Nanobody edits against the flagellar protein FliT

The starting design is a nanobody that sits against a helical surface of FliT, a flagellar protein from Gammaproteobacteria.

Target sequence: MEQLNLVSTTSSQLSDLLDREFAALEAKSFEEVEELQNIKFSLMQDLQSGWDLLKQDDKLDQQIIDELTHKLEMCKEQHLRNSVLLNKQMEITRNLLNAITQKTSANASVYDKLGKMT

Starting nanobody: EVQLVESGGGLVQAGGSLRLFCAASGFTVSKYFMAWLRQAPGKRREWVADITPRGSTFYADSVKDRFTISRDNAKNTVSLQMNSLKPEDTAIYFCARSAEPGVVKHFFSEAGYAYWGQGTQVTVSS

Predicted structure:
């Protein structure tokens, strides 16, 4: 019961933070984006730890598990939305830097950064 | 014993379509996160699409609206319908299963996929 409340609360905090990250990305407030991404990483670790403990509890109702899974699916949708916008903004910045410095390796770096976000 | 066998790859002209199939044995596909990953030459393995135990589907932005992941629980198979194919879709495609049912990290990365097959080659010519 205590772990169920923690997972549910952490999921809601993650959803709220993902909306804040989206707003910061739209505003191009990249210092805020970095701060929010650090908090997001911490919430994801807490959520994984809480979920692992919940899996050890054989008494949990499957309907409760389904509700929590649905909340996580909604967070995944928000995360993917934010990743698309972040990738577009990083691509713009990289292309500008390449134009100034006449470098030609920007495409490989974009995929590398997408891998690191997840 | 867990086994995943991909099929349906081949050579196709740009704008064409292919349907990939993944035959699973040793487990029930509807209990796990199932995914398609791909690896182009010289590139890191890339997440393409997944389907959750609840049946919700998610797609990488590069394939959204062109690819459809689906699951046939009676046949214990997962498939990937690929439409409007582009040369950049050229890769080896892997069917993958999560290590555990309902794992949080599969919602945000490829890091929880523990089983995958040998892959099937898709080549899109211009």
């Amino acid at each position: 019961m205590e772990q169920l409340n923690l997972v549910s609360t952490t999921s809601s905090q993650l959803s709220d933070l993902l909306d804040r990250e989206f707003a910061a990305l739209e505003a191009k407030s990249f210092e805020e984006v970095e701060e929010l991404q650090n908090i997001k990483f911490s919430l994801m670790q807490d959520l994984q730890s809480g979920w692992d403990l919940l899996k050890q509890d054989d008494k949990l109702d499957q309907q409760i598990i389904d509700e929590l899974t649905h909340k996580l699916e909604m967070c995944k949708e928000q995360h993917l939305r934010n990743s698309v916008l972040l990738n577009k903004q990083m691509e713009i910045t990289r292309n500008l830097l390449n134009a100034i410095t006449q470098k030609t390796s920007a495409n490989a770096s974009v995929y590398d950064k997408l891998g690191k976000m997840t | 014993e867990v086994q995943l066998v991909e099929s349906g790859g081949g050579l196709v002209q740009a704008g064409g379509s292919l349907r990939l199939f993944c035959a699973a044995s040793g487990f029930t596909v509807s209990k796990y996160f199932m995914a398609w990953l791909r690896q182009a030459p010289g590139k890191r393995r890339e997440w393409v699409a997944d389907i959750t135990p609840r049946g919700s589907t998610f797609y990488a932005d590069s394939v959204k609206d062109r690819f459809t992941i689906s699951r046939d629980n009676a046949k214990n198979t997962v498939s990937l319908q690929m439409n409007s194919l582009k040369p950049e879709d050229t890769a080896i495609y892997f069917c993958a299963r999560s290590a555990e049912p309902g794992v949080v990290k599969h919602f945000f990365s490829e890091a929880g996929y523990a089983y995958w097959g040998q892959g099937t080659q898709v080549t899109v010519s211009s």

All structures and effects on binding here come from a structure prediction model, so they are plausible estimates rather than measurements. Numbering is sequential along each chain, with no antibody scheme.

In the binder's CDR2, T52, R54 and S56 converge on target E73, D50 pairs with target K76, and F58 lies along the same stretch of helix. In CDR3, V104, F107 and F108 make nonpolar contacts, while framework residues W47 and D61 rest on target L80 and V84. Each candidate edits the running best, initially this design, and is compared with it.

Problem 1. The backbone of binder K105, in CDR3, hydrogen-bonds to target Q48. What does K105Q do?

Solution. Predicted binding is weaker, and the candidate cannot be placed reliably. Glutamine offers the same backbone, so that bond does not explain the loss.

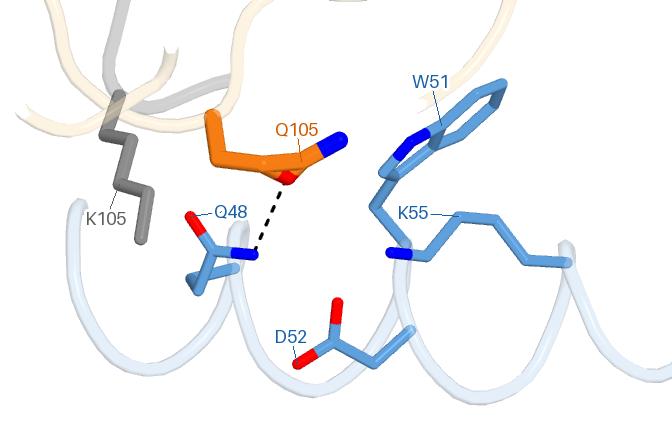
K105Q is shown with the old side chain gray, the new one orange, and target Q48, W51, D52 and K55 blue. Dashes in these pictures mark polar contacts in a single prediction; the discussion ignores those that don't recur across predictions.

Problem 2. Binder F58 lies against target E73, K76, E77 and L80. How does F58L fare?

Solution. It brings a large predicted loss, with no dependable pose. Leucine is still hydrophobic, but probably cannot cover this patch as a flat ring does.

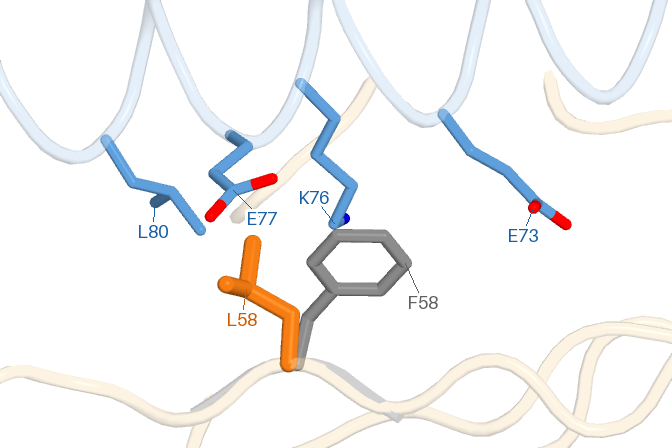
F58L appears with target E73, K76, E77 and L80.

Problem 3. Binder E100, in CDR3, has no lasting contact with the target. What follows from E100Y?

Solution. The candidate scores far below the running best, and its placement is uncertain. The contacts offer no explanation.

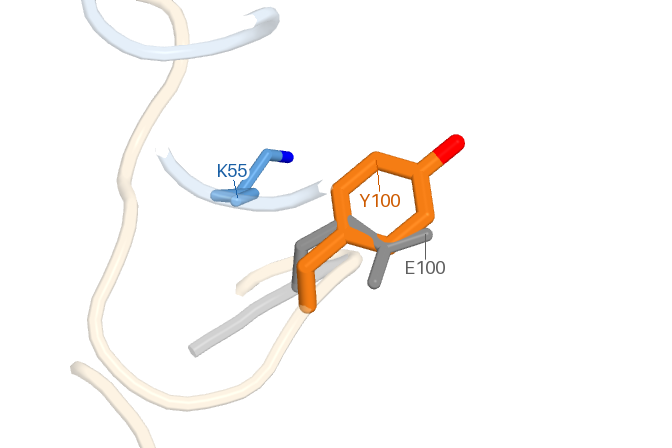
E100Y is drawn with target K55.

Problem 4. F58W+F108I enlarges the binder's CDR2 ring and removes a CDR3 ring that touches target L14, M44 and C75. What happens?

Solution. The modelled interface deteriorates sharply, leaving no clear pose. Either change of shape could spoil the packing, and their effects cannot be separated.

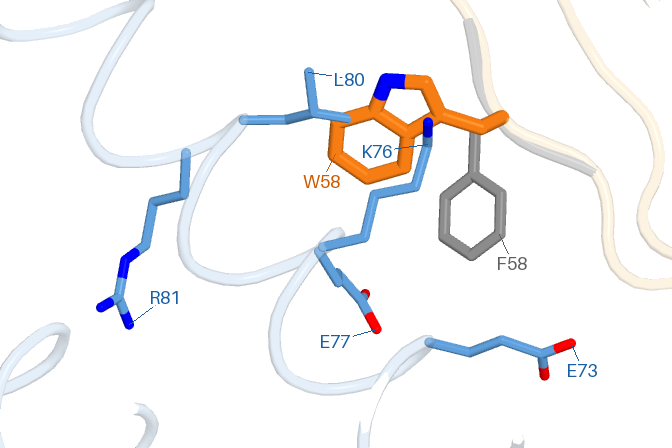
F58W is shown with target E73, K76, E77, L80 and R81.

Problem 5. Binder R54 touches target T69, hydrogen-bonds to H70 and forms a salt bridge with E73, which the binder's F58 also touches. What about R54N+F58E?

Solution. This is expected to be a much weaker binder, and its pose is unresolved. Removing a positive charge and adding a negative one plausibly clashes with the acidity of target E73 and E77, though neither edit is isolated.

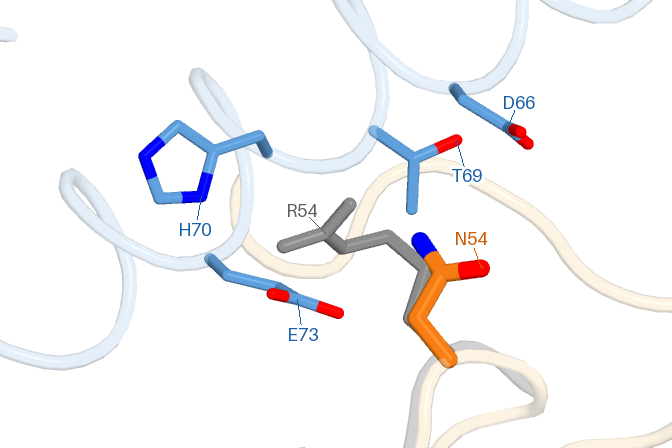
R54N appears with target D66, T69, H70 and E73.

Problem 6. Binder S56 hydrogen-bonds to target E73. What does the extra methyl group of S56T do?

Solution. Predicted binding is about the same, and serine stays. Threonine keeps the bond and adds packing against E73, but the pose shifts and binder H106 loses its backbone bond to target K76. These changes may offset each other.

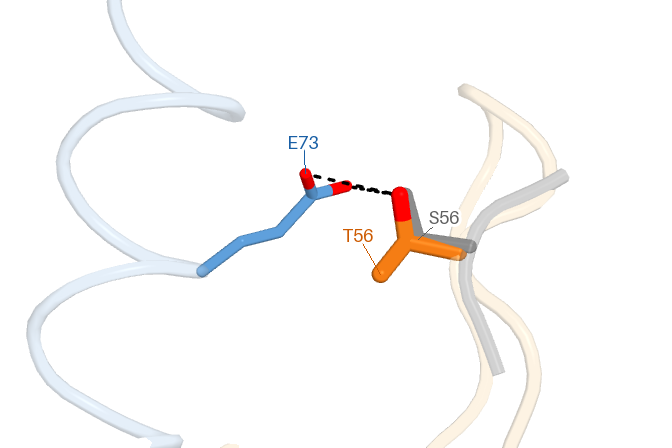
S56T is drawn with target E73.

Problem 7. Binder V104 nestles among target L47, Q48 and W51. How does V104E compare?

Solution. The result is a predicted loss, without a trustworthy pose. A carboxylate is probably costly to bury beside leucine and tryptophan.

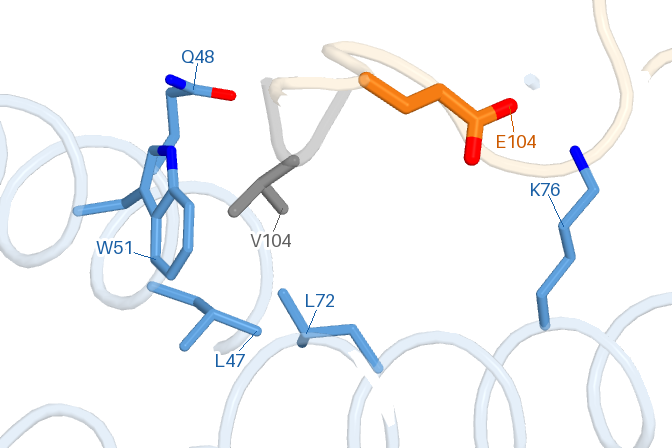
V104E is shown with target L47, Q48, W51, L72 and K76.

Problem 8. Binder P101, in CDR3, only grazes target K55. What does P101G change?

Solution. Predicted binding is stronger, and this becomes the running best. The G101 backbone hydrogen-bonds to target Q48, and binder F108 gains contact with target K76 as binder H106 loses its backbone bond there. Replacing rigid proline with flexible glycine may let the loop settle more comfortably.

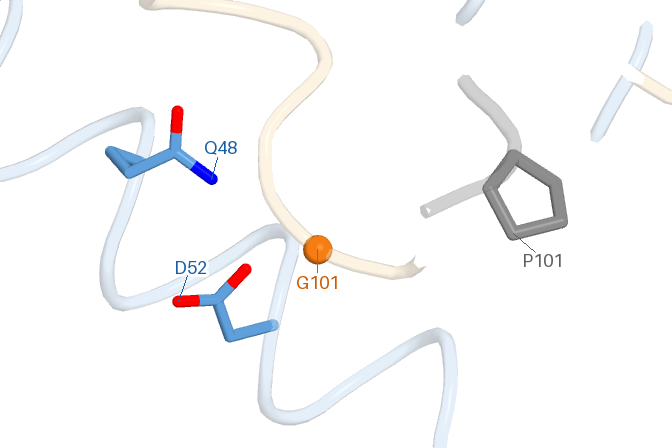
P101G appears with target Q48 and D52.

Problem 9. F58G removes the binder side chain spanning target E73, K76, E77 and L80. What is the effect?

Solution. Predicted binding is far weaker, and no convincing pose emerges. Glycine presumably leaves L80 and the hydrocarbon stems of the charged residues uncovered.

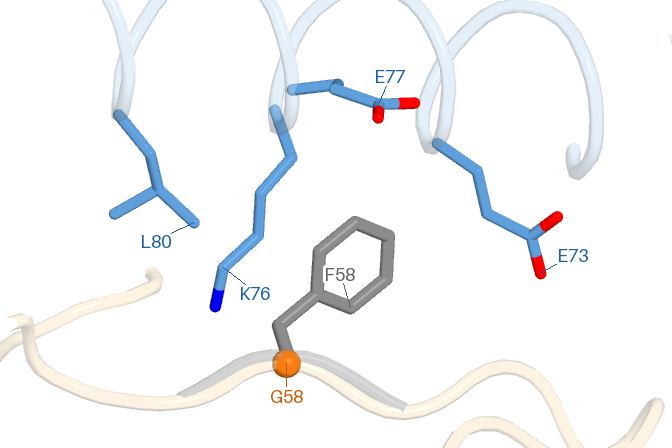
F58G is drawn with target E73, K76, E77 and L80.

Problem 10. Binder D50 and R54 form salt bridges with target K76 and E73, respectively. How does D50Q+R54K fare?

Solution. It scores far below the running best and has no reliable placement. Glutamine lacks aspartate's charge, and lysine lacks arginine's broad hydrogen-bonding group, so either edit could be responsible.

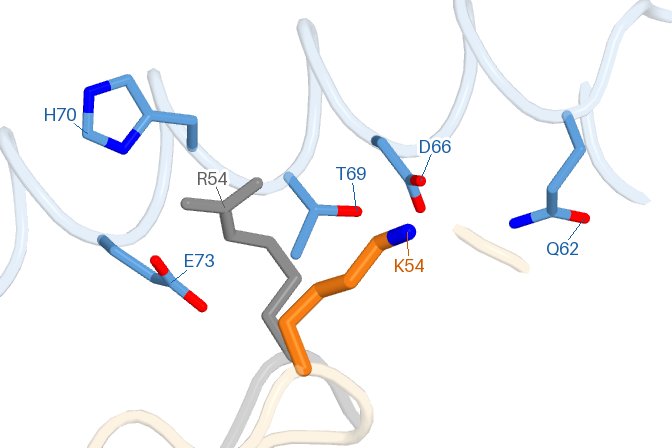
R54K is shown with target Q62, D66, T69, H70 and E73.

Problem 11. Binder H106, in CDR3, now just brushes target K76. What follows from H106S?

Solution. A large predicted gain makes this the running best. Serine has no persistent target contact, but binder F108 now reaches target L72. The benefit seems indirect, perhaps because a smaller residue gives the neighboring rings room to settle.

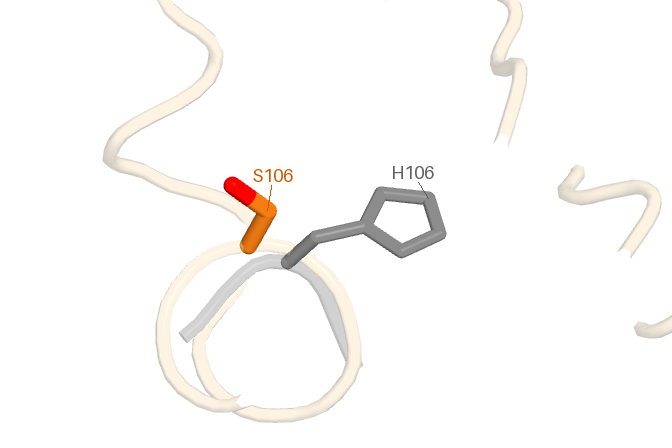
H106S appears with no target residue near enough to draw.

Problem 12. Binder T52 hydrogen-bonds to target E73, at the edge of the patch under binder F58. What does T52I+F58E do?

Solution. The modelled interface deteriorates greatly, and the pose becomes uncertain. Isoleucine has no hydroxyl to offer, and glutamate may repel target E73 and E77, but each edit's share is unknown.

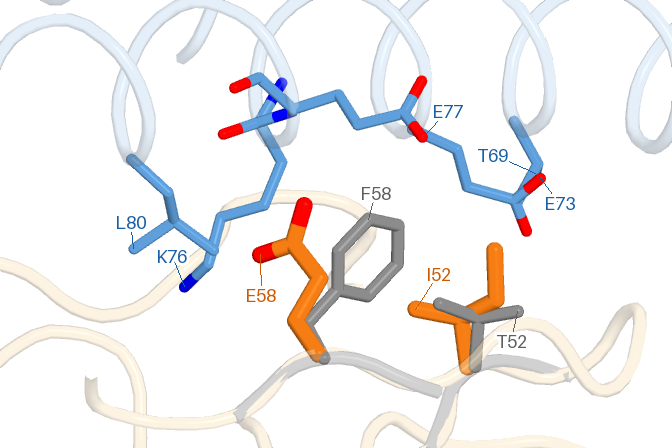
T52I+F58E is drawn with target T69, E73, K76, E77 and L80.

Problem 13. Binder F33, in CDR1, lightly touches target T69 and L72, while the backbone of binder G102 now bonds to target D52. What about F33L+G102E?

Solution. The modelled interface improves, and both edits are carried forward. L33 makes no stable contact, and E102 only skims target Q48. Binder V104 gains target L72, and the backbone bond from binder G101 to target Q48, which had lapsed, returns. Binder W47 loses a contact with target K76, and binder F108 a backbone bond to target H79. A reseated CDR3 may explain the gain, but neither edit can take sole credit.

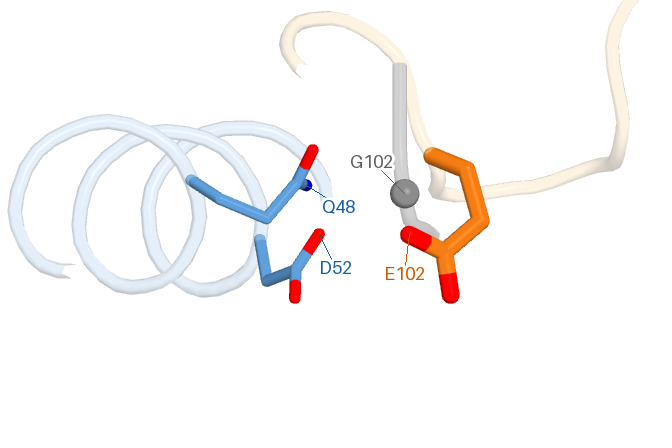
G102E is shown with target Q48 and D52.

Problem 14. Binder V104 now contacts target L47, Q48, W51 and L72, with a backbone hydrogen bond to Q48. How does V104P compare?

Solution. It is expected to be a far weaker binder. Proline still touches target L47, Q48 and W51, but loses L72 and the backbone bond. Binder F108 trades target L72 for L14, and CDR2 loses some packing on target D66 and E73. Proline's constrained backbone, with no amide hydrogen, probably fits poorly here.

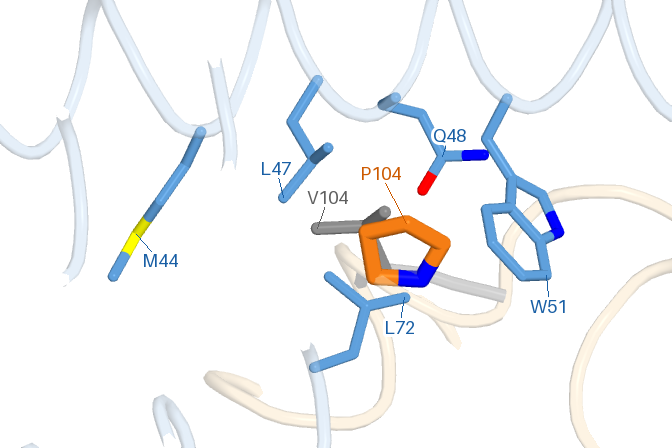
V104P appears with target M44, L47, Q48, W51 and L72.

Problem 15. Binder S109, in CDR3, has no consistent target partner. What does S109N do?

Solution. It scores below the running best. Asparagine finds no partner either, so the contacts leave this unexplained.

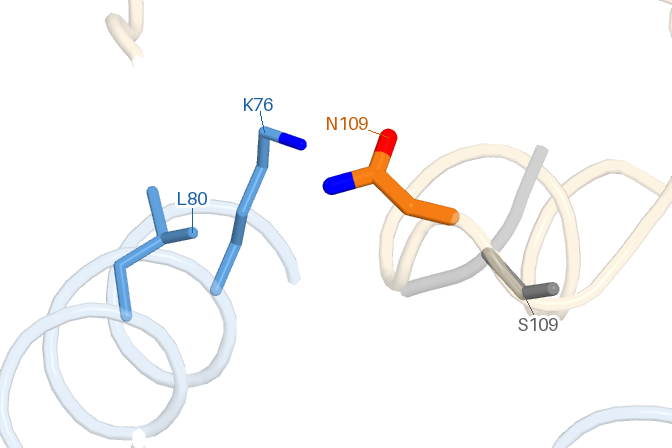
S109N is drawn with target K76 and L80.

Problem 16. V104S puts a small polar side chain where the binder's valine meets target L47, Q48, W51 and L72. What happens?

Solution. The predicted loss is large. Serine only grazes Q48, the pose shifts, binder G101 loses its bond to Q48, and binder E100 approaches the like-charged target D52. Together with glutamate and proline, this suggests the site needs nonpolar bulk on an ordinary backbone.

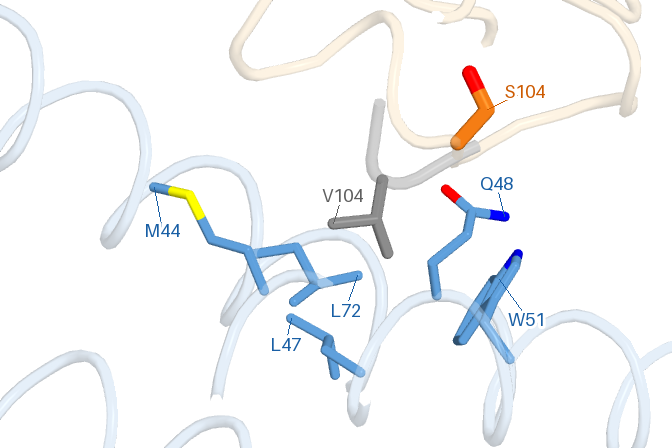
V104S is shown with target M44, L47, Q48, W51 and L72.

Problem 17. F58Y adds a hydroxyl to the binder ring lying over target E73, K76, E77 and L80. What is the effect?

Solution. Predicted binding is much weaker. Tyrosine keeps the contacts with K76, E77 and L80 and hydrogen-bonds to the E73 backbone, but neither it nor binder S56 now packs against E73. Accommodating the hydroxyl may cost more than the new bond repays.

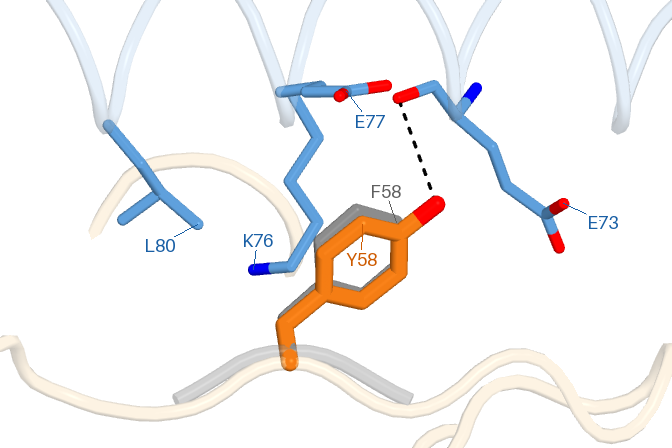
F58Y appears with target E73, K76, E77 and L80.

The overall best is F33L+P101G+G102E+H106S, which scores far above the start and has a confidently modelled interface.

Final nanobody: EVQLVESGGGLVQAGGSLRLFCAASGFTVSKYLMAWLRQAPGKRREWVADITPRGSTFYADSVKDRFTISRDNAKNTVSLQMNSLKPEDTAIYFCARSAEGEVVKSFFSEAGYAYWGQGTQVTVSS

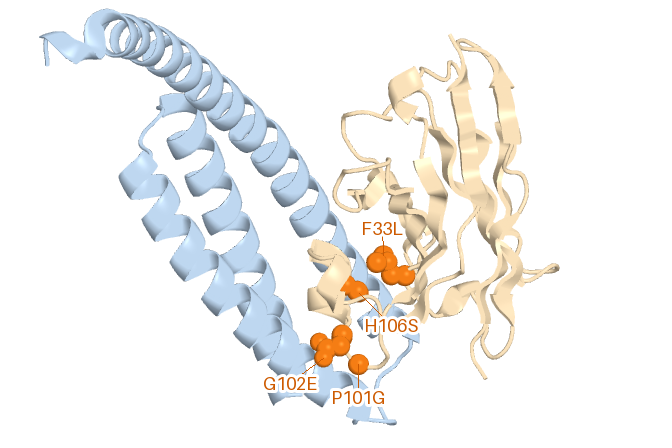
The final complex shows the target in pale blue and the binder in pale orange, with side chains that differ from the start as orange spheres.

Against FliT, the predictions favor a CDR2 that matches the target's charges: binder D50 for target K76, and binder R54 with the hydroxyls of T52 and S56 for target E73. Threonine is tolerated at 56. Binder position 58 favors phenylalanine, since leucine, glycine and even tyrosine each bring a large predicted loss.

In CDR3, the predictions favor valine at 104 against target L47, W51 and L72, backbone bonds to target Q48, and the binder's F107 and F108 rings around target L72 and K76. Glycine at 101 and serine at 106 appear to help this loop settle. They argue against polar residues or proline at binder position 104, and against disturbing the CDR2 charge pairs. Nor is a side chain without contacts necessarily free to change, as the predicted losses at binder E100, K105 and S109 show.